Student: The target is a four helix bundle protein from Bacteroidota.

Target sequence: MTKVTRFEDLRCWQLARKLTFQVYTMSNQGQLAKDFDTRSQFKRAGLSIMNNIAEGFGRFSPKDFIKFLDYAAASCTEVKSMTYLMLDLSYFPAEDIESLQNQTEEAKASILAFIKYLRNKVGQ

Starting minibinder sequence: SDEEEVKKQLAEILKDFENMDPKLLVEIYPDSALISLLDFAIEKYKEEPNNKAYKRIIEVIIEYLEENEKDLTKKQVKEVKELKKKYEKVLEEQ

Structure prediction before any mutation:
């Protein structure tokens, strides 16, 4: 029987973990691997998604948890924003950029769904 | 024990969703957790067959897992089929 209340059990965290792995994989490829400032910021933005979800889960109150989830959602947007620069610079094929953008939207949607759940739980 | 703690956690989730849209479950929990919740919800529905919220939860989870079968392992596909049959039997006994 699988546990359902650890941060590892949250879909949003699992999606963020996969997204962060892809961010790191791409950061070591091609021209992005040579653009040290951009890849450093890209990696930090990816890690921020995972880590804000986990840190928020460790908080005492649902209001604090929601605040960290908002930070995680904002970091998803930051990753997506940076993908447009990489597209403009031709760092990756458009299909690879679109795939990563879809991953960020999926993770963000799951984060927002969990925020909605927490708000409903507090209202009860 | 770990098993007792997991059952307590599943019961709390099930209680939370008596008054929430069950589609949120499939957006916030991964497939393995959804299968565990499905199993637990069917057992609770057997105990409380008038609880329409449990019925909705079970059916939303089954529909999601069947629509997303490609993301399941072969073992998980088998588990879902067995749980669906278990649920259908519970419905027939009513």
């Amino acid at each position: 029987m699988t546990k359902v209340t650890r941060f590892e059990d949250l879909r949003c965290w699992q999606l963020a973990r996969k997204l962060t792995f892809q961010v790191y994989t791409m950061s070591n490829q091609g021209q992005l691997a040579k653009d040290f400032d951009t890849r450093s910021q890209f990696k930090r933005a990816g890690l921020s998604i995972m880590n804000n979800i986990a840190e928020g889960f460790g908080r005492f109150s649902p209001k604090d948890f929601i605040k960290f989830l908002d930070y995680a959602a904002a970091s998803c947007t930051e990753v997506k924003s940076m993908t447009y620069l990489m597209l403009d610079l031709s760092y990756f094929p458009a299909e690879d950029i679109e795939s990563l953008q879809n991953q960020t939207e999926e993770a963000k949607a799951s984060i927002l769904a969990f925020i909605k759940y927490l708000r409903n739980k507090v209202g009860q | 024990s770990d098993e007792e703690e997991v059952k307590k956690q599943l019961a709390e989730i099930l209680k939370d969703f008596e008054n929430m849209d069950p589609k949120l479950l499939v957006e916030i929990y991964p497939d393995s957790a959804l299968i565990s919740l499905l199993d637990f919800a069917i057992e609770k529905y057997k105990e409380e067959p008038n609880n329409k919220a449990y019925k909705r939860i079970i059916e939303v989870i089954i529909e999601y897992l069947e629509e997303n079968e490609k993301d399941l392992t072969k073992k998980q596909v088998k588990e879902v089929k067995e749980l669906k049959k278990k649920y259908e039997k519970v419905l027939e006994e009513q």

Every structure and binding effect we discuss is computed rather than measured. What happens with L24V and I28W, both in the binder's second helix?

Tutor: Leu24 rests against the target's Ala113 and Lys116. Ile28 lies against target Ala113, Phe114 and Tyr117, and shares a backbone hydrogen bond with Arg11. The mutant is predicted to bind far worse, so the starting design remains our template. It cannot be placed reliably on the target, leaving no new contacts to read. Tryptophan may be too bulky or valine too short, but the two effects cannot be separated.

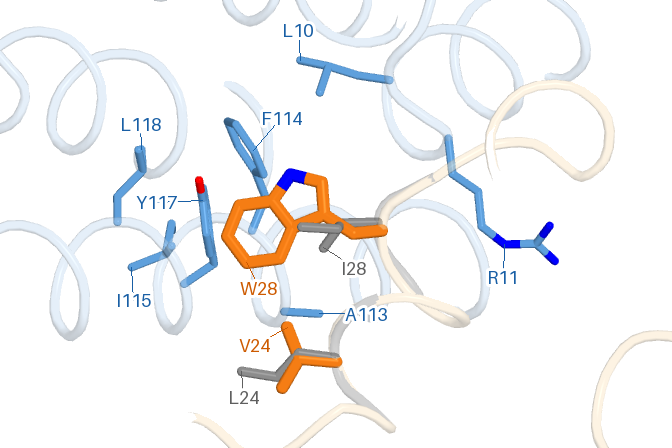
L24V and I28W overlaid on the template's pose near target Arg11, Ala113, Phe114 and Tyr117, with old side chains gray, new ones orange and target residues blue. Throughout, dashed lines are the polar contacts of just the one model drawn; some don't hold up in repeat predictions, and the text doesn't count them.

Student: What about M20V with E27D?

Tutor: Met20, in a binder loop, touches the target's Tyr117, Asn120 and Lys121. Glu27, in the second helix, meets target Ala113 and hydrogen bonds through its backbone to Ser110. This pair comes out far behind in the prediction, with no dependable bound position. Both replacements are shorter, so either might fail to reach its partners.

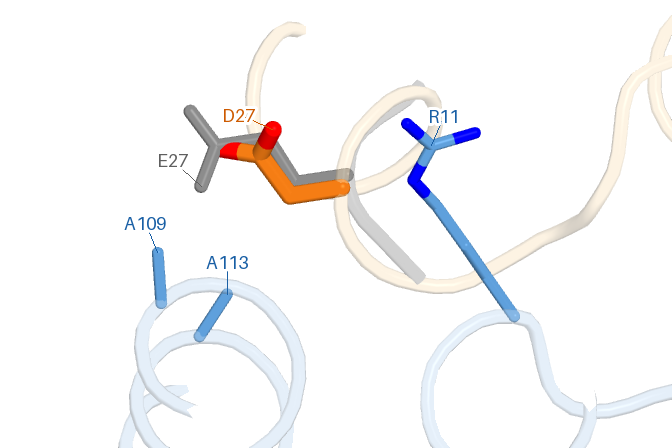
E27D beside target Arg11, Ala109 and Ala113.

Student: And Q9K together with M20Q?

Tutor: Gln9, in the first helix, touches and hydrogen bonds to target Thr5, while Met20 has the contacts just described. The mutant is expected to be a stronger binder and becomes the template. Lys9 lies along target Val4 and Thr5, though near the like charge of Lys121. Gln20 keeps contact with target Tyr117 and Asn120, adding hydrogen bonds to Asn120 and the backbone of Tyr117. Binder Tyr29 loses touch with target Val4. Glutamine offers roughly methionine's reach with a polar tip, a plausible source of the gain, but neither mutation appears alone.

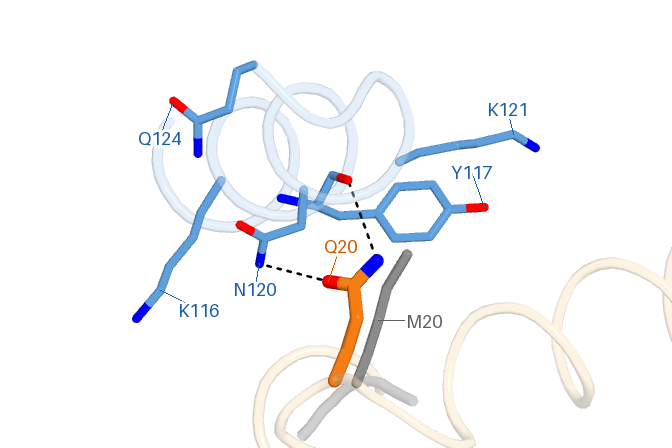
M20Q among target Lys116, Tyr117, Asn120 and Lys121.

Student: How do D2W and P30Y fare on that template?

Tutor: Asp2, in the first helix, forms a salt bridge with target Lys3. Pro30, in the loop after the second helix, sits against target Asp9, Arg11 and Gln14. The predicted effect is strongly negative, and no trustworthy complex emerges. Losing the charge pair could be responsible, as could putting a large ring in place of a compact, rigid proline.

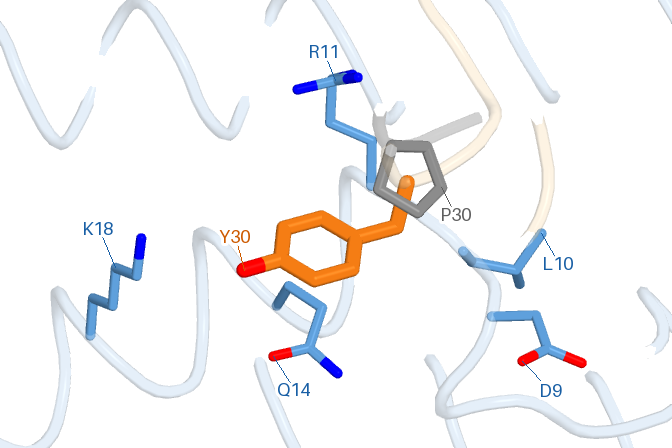
P30Y near target Asp9, Arg11 and Gln14.

Student: What does Q20G do?

Tutor: It removes the side chain that reaches target Tyr117 and Asn120. The mutant is expected to be a much weaker binder. Gly20 makes no lasting contact with the target, and binder Val6 also parts from target Lys3. This suggests that the side chain at position 20 matters, although glycine may loosen the loop as well.

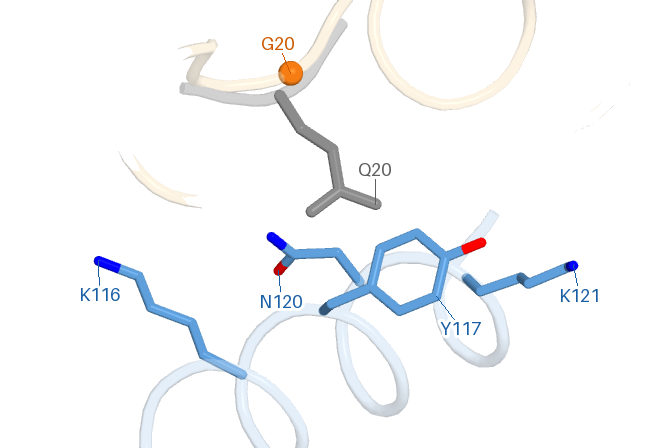
Q20G beside target Tyr117, Asn120 and Lys121.

Student: And V6A, in the first helix?

Tutor: Val6 touches Met1 and Lys3 at the start of the target chain. Predicted binding is about unchanged, and the template keeps valine. Ala6 meets target Thr2 instead, so this edge of the interface seems to accept either small nonpolar side chain.

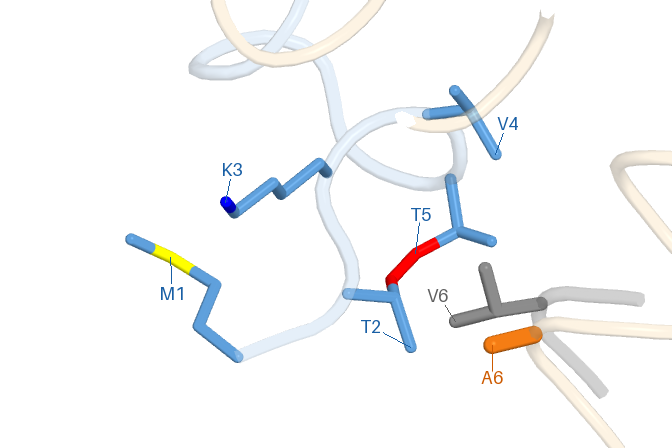
V6A alongside target Met1, Thr2 and Lys3.

Student: What if E27F is combined with I28M?

Tutor: Glu27 and Ile28 both touch target Ala113, with Ile28 also against Phe114 and Tyr117, and their backbones bond to target Ser110 and Arg11 respectively. In the prediction, the mutant falls far behind. Yet the new residues keep all those contacts, and binder Tyr29 regains target Val4, so the contacts do not explain the loss. Glutamate's charge or isoleucine's branched shape may matter.

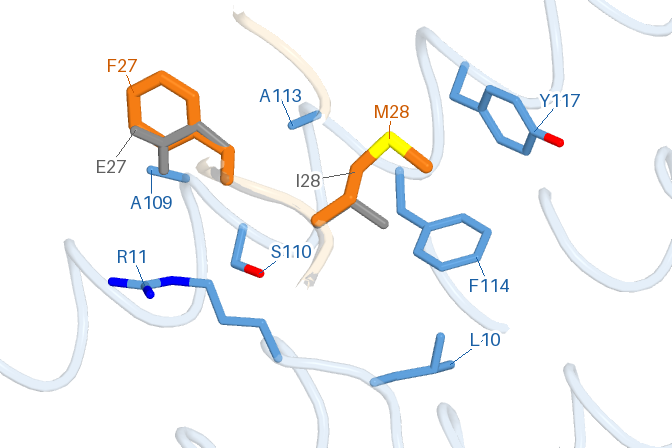
E27F and I28M with target Arg11, Ser110, Ala113, Phe114 and Tyr117.

Student: How about V26P?

Tutor: Val26, in the second helix, only grazes target Arg11. The mutant is predicted to bind better, and Pro26 joins the template. Proline's contact with Arg11 is just as marginal, so the interface offers no explanation. Proline restricts the backbone and often disrupts helices, but here it might favor a useful shape ahead of binder residues 27 to 30.

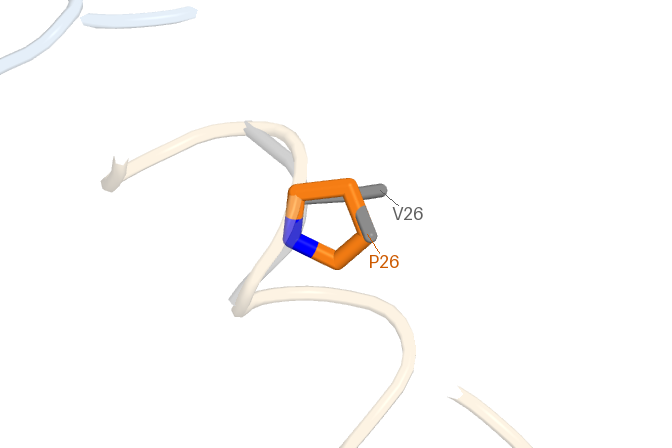
V26P, with no target residue close enough to be drawn.

Student: What comes of F17D with N19Q?

Tutor: Both are in the first helix, where Phe17 leans on target Tyr117 and Asn19 just brushes target Gln124. The predicted effect is large and negative, with no reliable placement on the target. Swapping an aromatic ring for a charge beside Tyr117 looks costly, though a share for N19Q cannot be excluded.

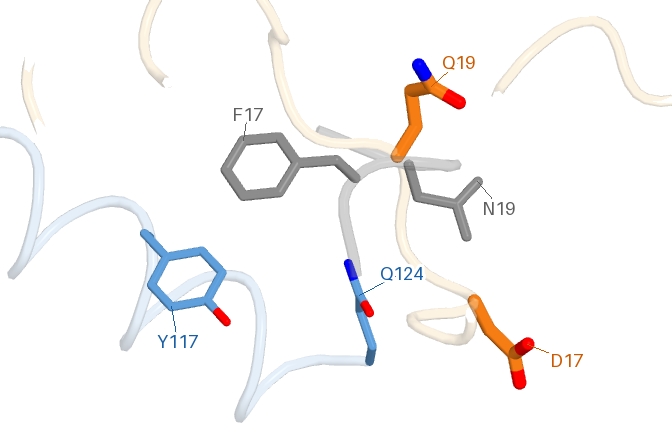
F17D and N19Q overlaid on the template's pose, with target Tyr117 and Gln124.

Student: What does P30T give?

Tutor: In the current template, Pro30 touches target Arg11 and Gln14. The mutant comes out about level in the prediction and is not adopted. Thr30 rests against target Asp9 and forms a backbone-to-backbone hydrogen bond with it, while binder Tyr29 picks up target Leu10. Unlike proline, threonine has a backbone NH to donate, but the new contacts may only offset those given up.

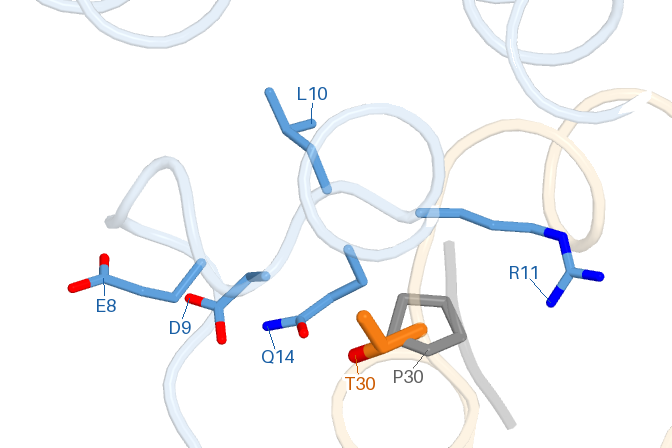
P30T near target Asp9, Leu10, Arg11 and Gln14.

Student: And P30T together with N19T?

Tutor: Again Pro30 starts against target Arg11 and Gln14, and Asn19 at the fringe of target Gln124. This mutant comes out ahead in the prediction, and both mutations enter the template. Thr30 and Tyr29 make the same new contacts as before, while Thr19 has no persistent target partner. Since P30T alone is neutral, the gain points to N19T, by itself or in combination. The contacts do not show why.

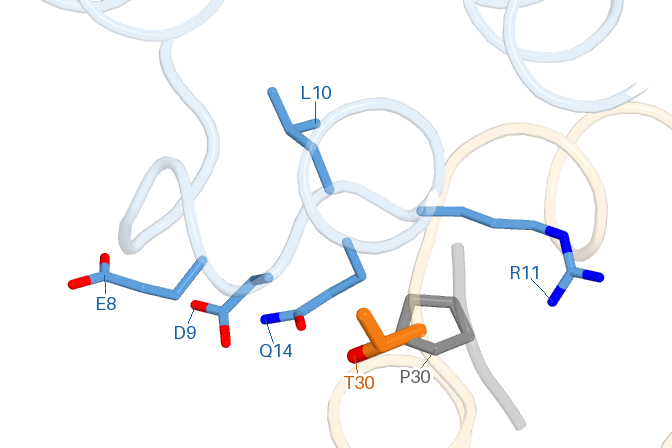
P30T in the double mutant, with target Asp9, Leu10, Arg11 and Gln14.

Student: What about I28F?

Tutor: Ile28 still sits against target Ala113, Phe114 and Tyr117, with its backbone bonded to Arg11. The mutant is predicted to bind much worse. Phe28 keeps those contacts and binder Ala33 gains target Asp9, but others give way. Binder Lys9 leaves target Val4, binder Asp16 no longer rests on target Tyr117, and Gln20 loses its bond to that tyrosine's backbone. The larger ring probably disturbs the surrounding fit, consistent with the mutants carrying tryptophan or methionine here.

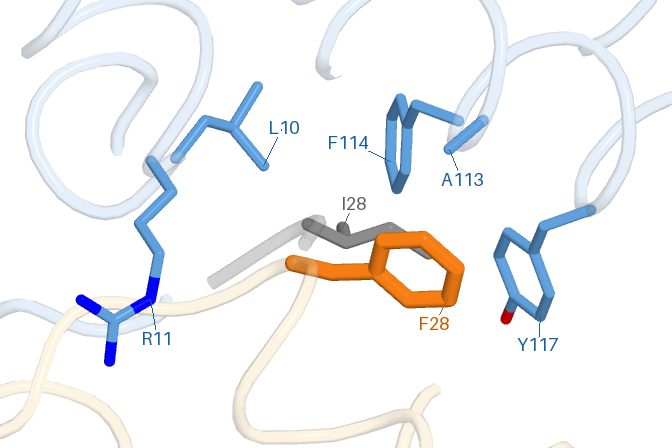
I28F among target Arg11, Ala113, Phe114 and Tyr117.

Student: How does F17Y turn out?

Tutor: It adds a hydroxyl to the ring that meets target Tyr117. The result is expected to be a far weaker binder. Tyr17 still touches Tyr117, but binder Lys9 loses target Val4 and binder Leu24 loses target Ala113. Perhaps the polar group is poorly accommodated and shifts the binder's helices.

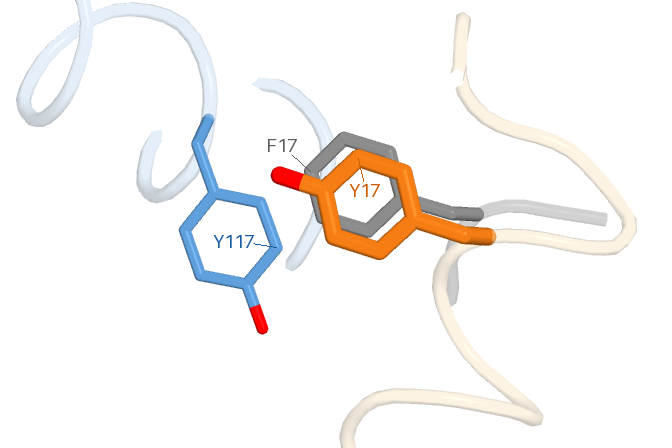
F17Y next to target Tyr117.

Student: And F17Q?

Tutor: Here the ring lying against target Tyr117 is replaced by an amide. The predicted effect is negative, though less so than with tyrosine. Gln17 hydrogen bonds to Tyr117, and binder Leu24 and Ala33 gain contacts with target Tyr117 and Asp9 respectively. However, binder Asp16 loses both its hydrogen bond and its close contact with Tyr117, and binder Lys9 loses target Val4. All the replacements at position 17 add polarity, which suggests a nonpolar ring suits it better.

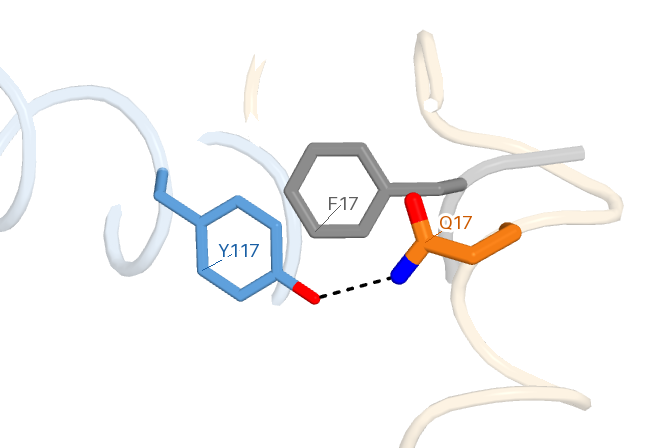
F17Q next to target Tyr117.

Student: What happens with K9Q and Y29N?

Tutor: Lys9 lies along target Val4 and Thr5, and the loop residue Tyr29 touches target Leu10. The mutant comes out far behind in the prediction, without a credible bound arrangement. The starting design does dock with Gln9, so suspicion falls on losing the Tyr29 ring, but no mutant isolates that change.

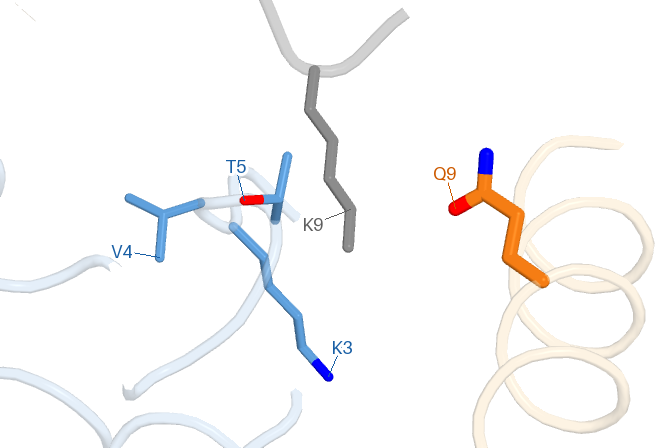
K9Q overlaid on the template's pose, with target Lys3, Val4 and Thr5.

Student: And I28W with T30Q?

Tutor: Ile28 occupies the patch formed by target Ala113, Phe114 and Tyr117 and bonds to the Arg11 backbone, while Thr30 touches and bonds to target Asp9. This mutant is predicted to bind far worse, and its position on the target is uncertain. Crowding by tryptophan would agree with the other results at position 28, although T30Q may contribute.

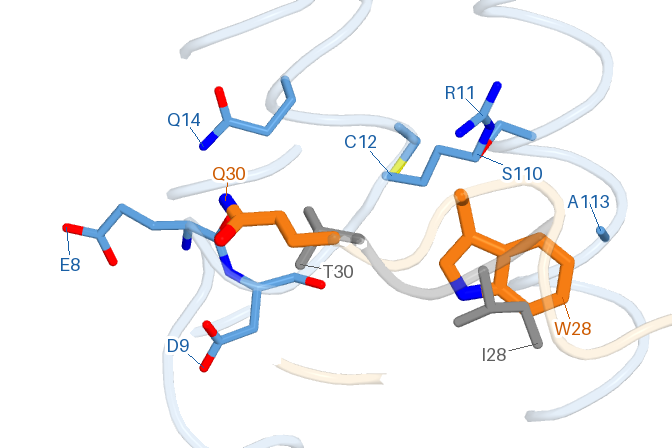
I28W and T30Q overlaid on the template's pose, with target Asp9, Arg11, Gln14 and Ala113.

Student: Which design is best overall?

Tutor: The template carrying Q9K, N19T, M20Q, V26P and P30T. It is expected to be a far stronger binder than the starting design, and its interface is predicted with confidence.

Final sequence: SDEEEVKKKLAEILKDFETQDPKLLPEIYTDSALISLLDFAIEKYKEEPNNKAYKRIIEVIIEYLEENEKDLTKKQVKEVKELKKKYEKVLEEQ

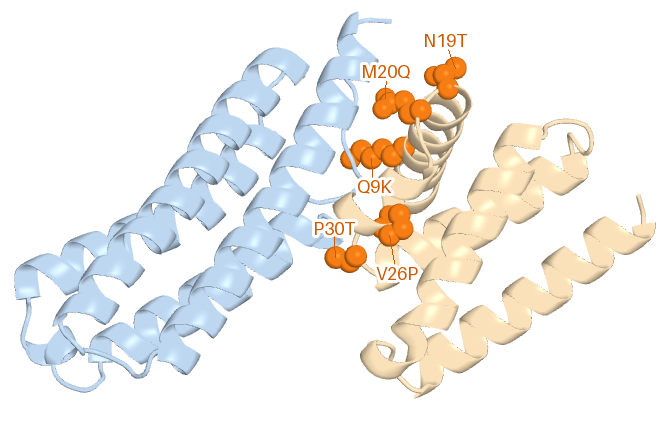
The whole final complex, with the target pale blue, the binder pale orange and side chains that differ from the start as orange spheres.

Student: So what does this target want from a binder?

Tutor: The predictions favor a close fit around the target's Tyr117 and neighboring Ala113 and Phe114. On the binder, that means a compact, branched isoleucine at 28, a nonpolar phenylalanine at 17, and a long side chain at 20, where glutamine adds hydrogen bonds. Binder Leu24 and Glu27 extend this patch, while the acidic Glu12 and Asp16 pair with target Lys121, though none of these four is tested alone.

Toward the target's N-terminus, the favored design bonds the backbones of binder residues 28 and 30 to target Arg11 and Asp9, sets Tyr29 against target Leu10, and lays Lys9 along target Val4 and Thr5. Binder position 6 tolerates alanine. Pro26, and Thr19 alongside Thr30, are favored even though positions 26 and 19 hardly meet the target. The predictions argue against bulky rings at 28, polar groups at 17 and glycine at 20, and they counsel caution with any mutation that keeps its own contacts while costing those around it.